# Changing a nanobody against a Balneolaceae acyl-CoA thioesterase

The target, an acyl-CoA thioesterase from Balneolaceae: MGYVYNGRYLEYFEAARTEMIRSYGLSYRNMEDEGIMLPVINAELEYKSPVFYDEEINIKVLLYEVPVARLVTYYKVVANERQKLCVEGKVVLCFMDEETRRPIRAPKFFLDSIPNFSK

The starting nanobody, numbered sequentially along the chain: QVQLVETGGGLVQAGGSLRLSCAASGRTGRIYAMAWFRQAPGTEREFVALISYLGRAEYADSVKGRFVISRDNDKNMAYLQMNSLKSEDTAIYYCGARTYFVVGGRRRASAYDYWGQGTQVTVSS

Predicted structure:
């Protein structure tokens, strides 16, 4: 073998997204405490080149849109030494009320914490 | 499109202080992190300091305790306060910015898509 299994990238994206959310002063724990779930409802990946075991990578997490009912995130996996774009990804999450299990709009505290993309 | 302009470079005596400024313009609402790098003749661009959107800072070991990075998100400015300067700090200092969150390699020059023209810092004995 010698390269990263294709399914592993979704785990990488989840970890990177969690770190991005924390970088805004938020957390999945705080959202759960407010009765809000953020489940993944769609994931799309494009495998352009394999990543080899022990190869250093960076994972760029991009947020282009202010969320309304969905949080849409984009990912680029780049091999650091080769400067090679290896994987592109898109993950869509839905804000959901934990008790009713129904979709909701992104809560105000979430919107207030993220950058103003229109500027 | 983000444009970056550095100011504040110059000649300073060893042990002295200097404050660099980086003004960002354009689509600044998407700037996640700003960073300072430096380059001496015959070397590759070297990481100095970075600061995230919420003000979390990281420093190269060689400048830790002497340099302080800060930012003013309302003014779209980043600053580098350089204290206890040494001759080894002589270099062109570049401001960089990126518009995304990154895991892995955040101190690499390749993690920054926008660059200023650089400002010369010269530390004399």
């Amino acid at each position: 073998m010698g390269y990263v299994y294709n399914g592993r990238y979704l785990e990488y994206f989840e970890a990177a997204r969690t770190e991005m959310i924390r970088s805004y002063g938020l957390s999945y724990r705080n959202m759960e405490d407010e009765g809000i779930m953020l489940p993944v409802i769609n994931a799309e990946l494009e495998y352009k080149s394999p990543v080899f075991y022990d190869e250093e990578i960076n994972i760029k997490v991009l947020l282009y849109e202010v969320p309304v009912a969905r949080l849409v995130t984009y990912y680029k996996v780049v091999a650091n030494e080769r400067q090679k774009l290896c994987v592109e990804g898109k993950v869509v999450l839905c804000f959901m009320d934990e008790e009713t299990r129904r979709p909701i709009r992104a809560p105000k505290f979430f919107l207030d914490s993220i950058p103003n993309f229109s500027k | 499109q983000v444009q970056l302009v550095e100011t504040g470079g110059g000649l300073v005596q060893a042990g002295g202080s200097l404050r660099l400024s980086c003004a960002a313009s354009g689509r600044t609402g998407r700037i996640y992190a700003m960073a300072w790098f430096r380059q001496a003749p015959g070397t590759e661009r070297e990481f100095v300091a970075l600061i995230s959107y919420l003000g979390r800072a990281e420093y190269a070991d060689s400048v830790k305790g002497r340099f302080v990075i800060s930012r003013d998100n309302d003014k779209n400015m980043a600053y580098l306060q350089m204290n206890s300067l040494k001759s080894e700090d002589t270099a062109i200092y570049y401001c960089g910015a990126r518009t995304y969150f990154v895991v892995g390699g955040r101190r690499r020059a390749s993690a920054y898509d926008y660059w200023g023209q650089g400002t010369q810092v010269t530390v004399s004995s």

All structures and binding effects described here, however plausible, are computed rather than measured.

## Variant 1: R to K at position 27

Changing R to K at position 27 is expected to leave the strength of the complex about the same. In the binder's CDR1, R27 only grazes target S118 and K119, and lysine still grazes K119. Exchanging one long, positive side chain for another probably matters little at so slight a contact. The starting design remains the incumbent, the best design so far.

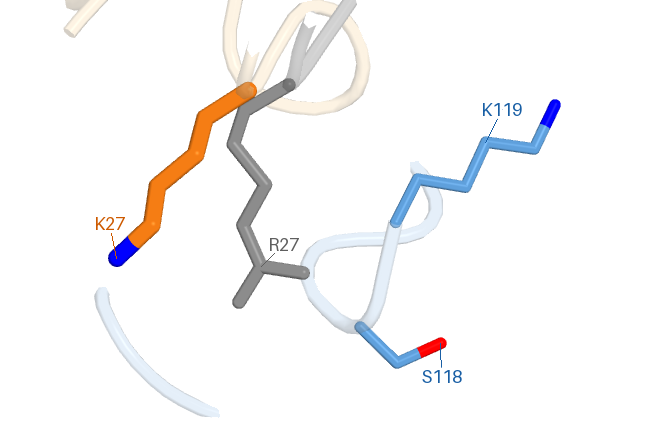
R to K at position 27 near target S118 and K119, with the old side chain gray, the new one orange and target residues blue. In every panel, a dashed line is a polar contact in that particular model; some don't hold up in repeat predictions, and the text doesn't count them.

## Variant 2: V to F at position 103, A to N at position 111

Together, V to F at position 103 and A to N at position 111 boost predicted affinity. In CDR3, V103 rests against target A16 and forms a backbone-to-backbone hydrogen bond with I59, a strand residue. Phenylalanine keeps both interactions and extends the packing to target E19 and I59. A111 has no steady contact, whereas asparagine lightly touches target N58 and K60.

The larger ring may fill space between the target's helix and strand, but neither change is tested alone. Both are carried forward in the new incumbent.

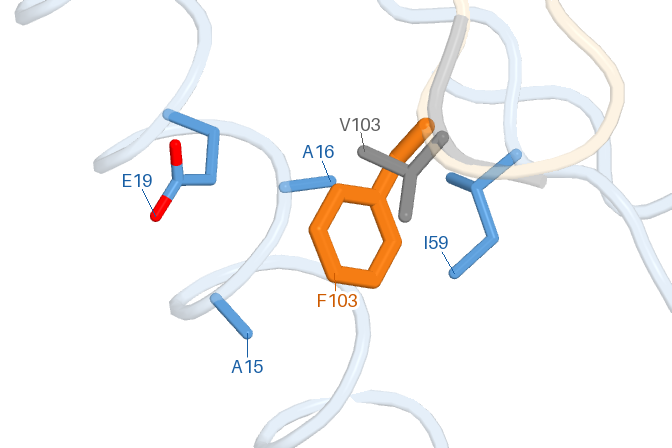
V to F at position 103, with target A15, A16, E19 and I59.

## Variant 3: Y to M at position 32, N to K at position 111

Against the incumbent, the variant with Y to M at position 32 and N to K at position 111 loses heavily on predicted affinity. In CDR1, Y32 hydrogen-bonds to target S23 and packs against Y24, while binder N111 lies near target K60. The variant has no reliable modelled pose, so its contacts are unknown. Methionine lacks tyrosine's hydroxyl, and lysine could repel K60, but both explanations are conjecture. The incumbent stays.

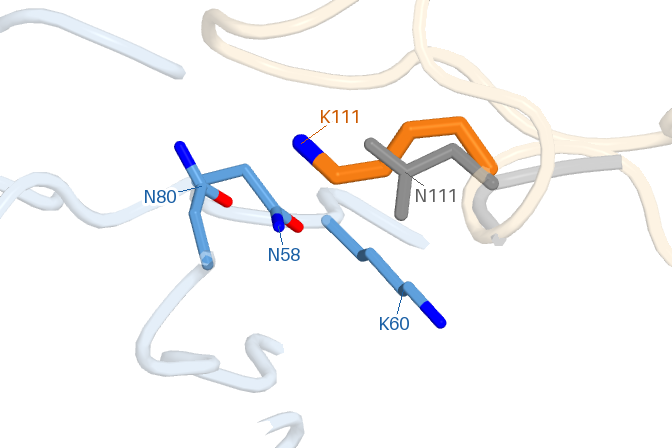
N to K at position 111, laid onto the earlier design's pose, with target N58, K60 and N80.

## Variant 4: L to G at position 54

Taken on its own, L to G at position 54 appears to favor binding in the prediction. In CDR2, L54 packs against the target's helical S23 and Y24, whereas glycine barely reaches S23. Meanwhile, binder F101 gains packing against target A16.

Giving up a contact can evidently help. Removing the side chain may relieve crowding or free the loop backbone, letting CDR3 settle against the helix. This variant becomes the incumbent.

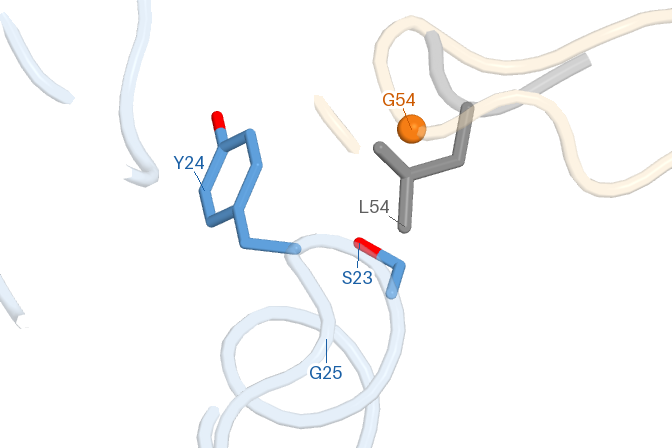
L to G at position 54, with target S23, Y24 and G25.

## Variant 5: Y to F at position 100

Modelling Y to F at position 100 suggests poorer binding. Either ring at this CDR3 position packs against target K60 and L62, and binder V102 gains contact with K60. The losses lie in CDR1, where G29 gives up its backbone hydrogen bond with target K119 and R30 its bond to the backbone of target Y64.

The missing hydroxyl may subtly affect how the nanobody sits, though the local contacts do not explain the result. Y100 is retained.

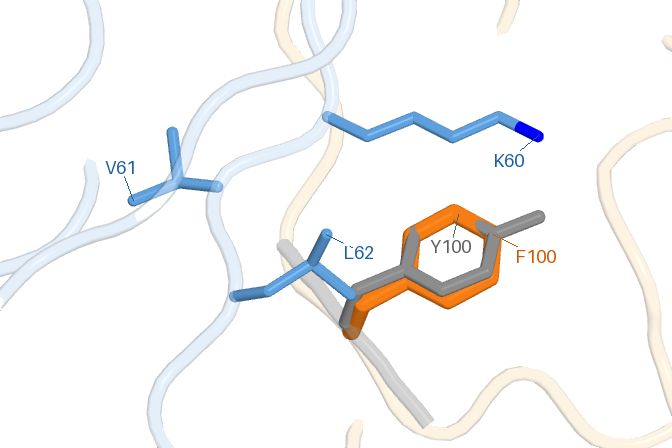
Y to F at position 100, with target K60, V61 and L62.

## Variant 6: Y to T at position 32, A to I at position 33

Combining Y to T at position 32 with A to I at position 33 is expected to weaken the complex. The short threonine loses tyrosine's hydrogen bond to target S23 and only brushes Y24. Position 33 has no steady target contact with either side chain.

Binder S52 and G54 gain hydrogen bonds with target S23, but F101 loses its packing on target A16, and S110 its bond to target Q83. The bulkier isoleucine might disturb the binder's own packing, although its effect is not isolated. Neither change is kept.

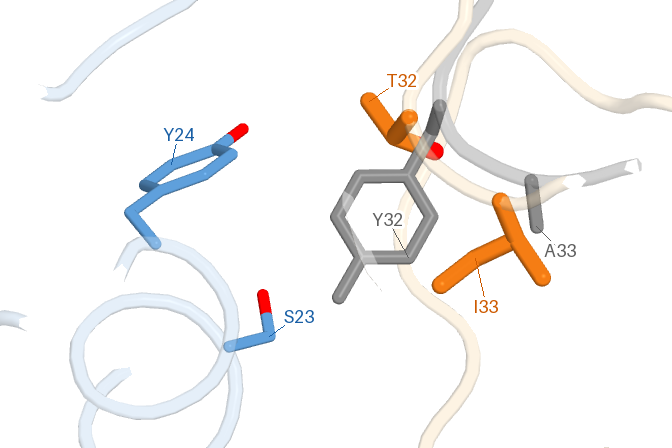
Y to T at position 32 and A to I at position 33, with target S23 and Y24.

## Variant 7: R to F at position 27, G to S at position 29, R to K at position 108

The combination of R to F at position 27, G to S at position 29 and R to K at position 108 severely compromises predicted affinity. In the incumbent, R27 grazes target K119 and G29 bonds to its backbone. R108, in CDR3, packs against target N80 and forms a salt bridge with E81.

No dependable pose emerges for the variant. Glycine permits backbone shapes that serine resists, so CDR1 may be distorted, but no single change can be blamed. The incumbent stands.

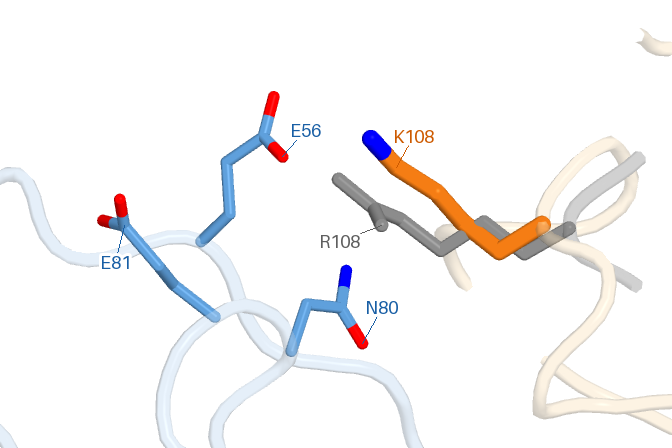
R to K at position 108, with target E56, N80 and E81.

## Variant 8: S to D at position 52, V to A at position 102, R to Y at position 108

With S to D at position 52, V to A at position 102 and R to Y at position 108, the variant trails the incumbent on predicted affinity. In CDR2, aspartate loses serine's faint contact with target S23. V102 packs against target N58, while the smaller alanine only skims N58 and I59. Y108 trades the salt bridge for a hydrogen bond to target E56 and packing against E56, N80 and E81.

Binder N111 gains a hydrogen bond to target N58, but G29 and R30 lose their hold on target K119, Y64 and F117. These CDR1 losses may outweigh the gains, and the changes are dropped.

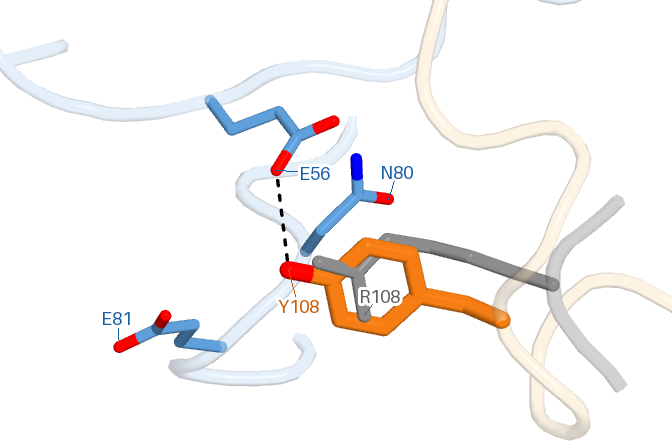
R to Y at position 108, with target E56, N80 and E81.

## Variant 9: R to I at position 56

By itself, R to I at position 56 appears neutral for predicted binding. The binder's R56, in CDR2, has no steady target contact, whereas isoleucine packs against target S23. A small nonpolar contact with a serine probably offers little reward. The incumbent is unchanged.

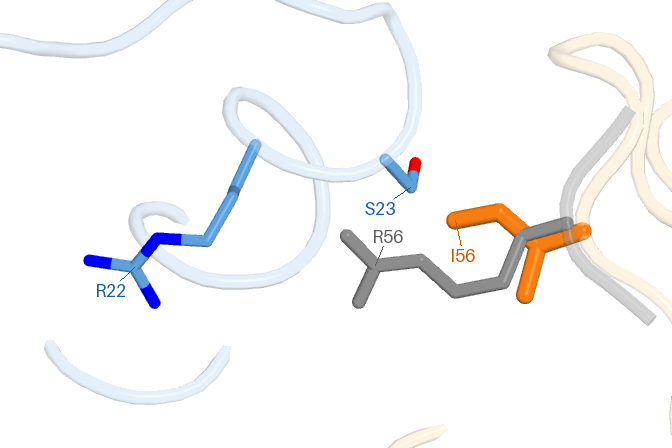
R to I at binder position 56, with target R22 and S23.

## Variant 10: Y to G at position 100, G to N at position 104

Modelling Y to G at position 100 together with G to N at position 104 suggests poorer binding. Without the ring, position 100 makes only glancing contact with target K60, V61 and L62. In place of glycine's light touch on target I57 and N58, N104 hydrogen-bonds to the I57 backbone.

Binder D113 gains a salt bridge with target K60, and V102 packs against that lysine, but F101 loses contact with target A16. The new interactions may not repay the lost aromatic packing. Neither change is adopted.

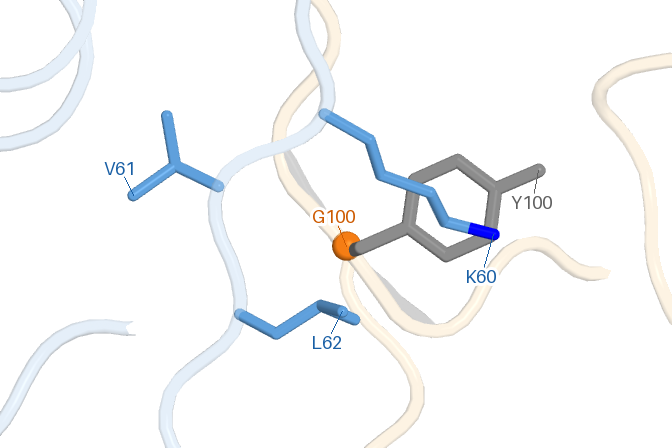
Y to G at position 100, with target K60, V61 and L62.

## Variant 11: S to D at position 110

Changing S to D at position 110 is expected to leave the complex about as strong as before. Both side chains hydrogen-bond from CDR3 to target Q83, and aspartate adds some packing against it. The glutamine amide can donate a hydrogen bond to either, which may explain the tolerance. The incumbent keeps S110.

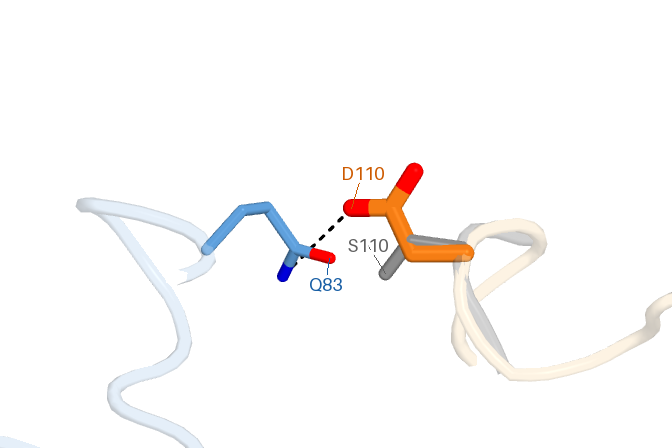
S to D at position 110, with target Q83.

## Variant 12: Y to A at position 32

The change of Y to A at position 32 spares predicted affinity. Alanine gives up tyrosine's contacts with target S23 and Y24. Elsewhere, binder G54 gains a backbone hydrogen bond with target S23 and F103 packs against target A15, while the F101 contact with target A16 and the S110 bond to target Q83 disappear.

The tyrosine therefore seems dispensable, perhaps because the interface readjusts. Its removal alone is unlikely to explain variants 3 and 6. The incumbent stays.

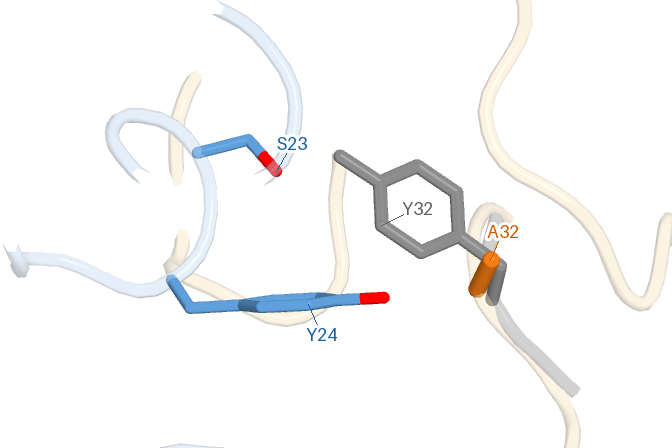
Y to A at position 32, with target S23 and Y24.

## Variant 13: R to Y at position 27, N to Q at position 111

Against the incumbent, the variant with R to Y at position 27 and N to Q at position 111 loses badly on predicted affinity. The longer glutamine packs against target N58, which asparagine only brushes. Tyrosine loses arginine's light contact with target K119, and nearby G29 and R30 release target K119, Y64 and F117.

An aromatic residue at position 27 also features in variant 7, while lysine is tolerated. A ring may unsettle CDR1, though it is never tested alone. Both changes are discarded.

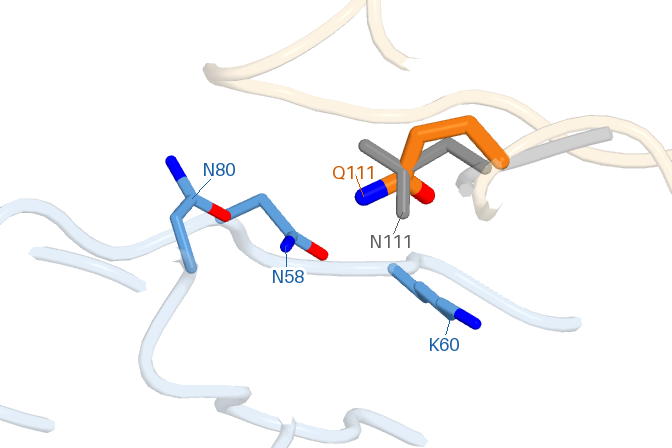
N to Q at position 111, with target N58, K60 and N80.

## Variant 14: R to Y at position 56, N to E at position 111

Taken together, R to Y at position 56 and N to E at position 111 appear to disfavor binding in the prediction. Neither residue at binder position 56 makes steady target contact. Glutamate turns a light touch on target K60 into a salt bridge, but binder V102, R108 and S110 lose their respective packing on target N58, packing on N80 and bond to Q83.

An exposed salt bridge competes with water and may be worth less than the contacts lost. The incumbent holds.

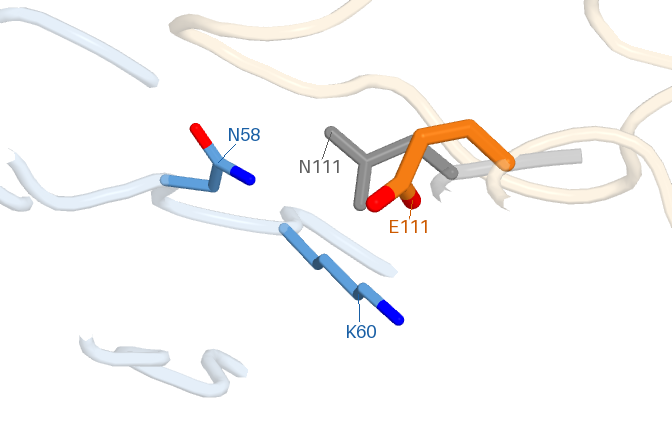
N to E at position 111, with target N58 and K60.

## Variant 15: R to I at position 56, F to N at position 103, R to E at position 108

Modelling R to I at position 56, F to N at position 103 and R to E at position 108 suggests much better binding. Binder I56 again packs against target S23. N103 gives up the ring's contacts with target A16 and E19, keeps the packing and backbone pairing with I59, and adds a side-chain hydrogen bond to the I59 backbone. E108 abandons target N80 and E81 and makes no steady contact.

Binder V102 shifts its packing from target N58 to K60, while R30 and S110 lose their hydrogen bonds to target Y64 and Q83. Asparagine's amide suits the exposed backbone of a strand and may secure CDR3 there. Isoleucine alone is neutral in variant 9, which points toward the CDR3 changes or the combination without separating them. All three are carried forward.

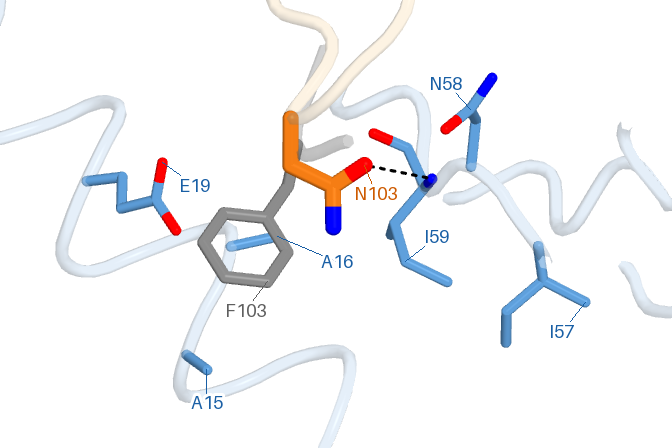
F to N at position 103, with target A15, A16, E19, I57, N58 and I59.

## The final design

Variant 15 is the overall best, with a confidently modelled interface and predicted binding far better than at the start. It carries L to G at position 54, R to I at position 56, V to N at position 103, R to E at position 108 and A to N at position 111.

Its sequence: QVQLVETGGGLVQAGGSLRLSCAASGRTGRIYAMAWFRQAPGTEREFVALISYGGIAEYADSVKGRFVISRDNDKNMAYLQMNSLKSEDTAIYYCGARTYFVNGGRREASNYDYWGQGTQVTVSS

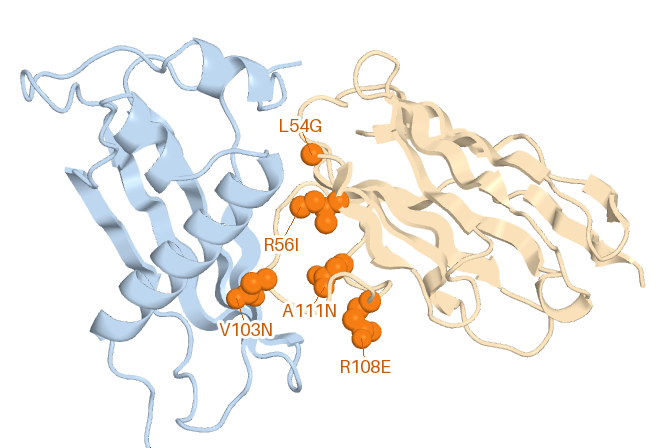
The final complex, with the target pale blue, the binder pale orange and side chains that differ from the start as orange spheres.

## What this target wants from a binder

The predictions favor a CDR3 that pairs with the target's strand, through the backbones of binder positions 101 and 103 against target V61 and I59. F101, never varied, lays its ring against target A16, E19 and M20, while the compact V102 packs against K60. Over target K60 and L62, position 100 prefers tyrosine even to phenylalanine. At position 103, the best design uses a small amide that can bond to the target backbone.

In CDR1, the predictions favor keeping G29 against target K119 and R30 against Y64 and F117. In CDR2, the aromatic Y53 packs against target Y24, I114 and P115, and position 54 does better with glycine than leucine. There is latitude for alanine at position 32, isoleucine at 56 and aspartate at 110, and the salt bridge from position 108 appears unnecessary.

The predictions argue against removing the hydroxyl or ring of Y100. Aromatic residues at position 27 and longer side chains at position 111 also warrant caution, although both are tested only alongside other changes.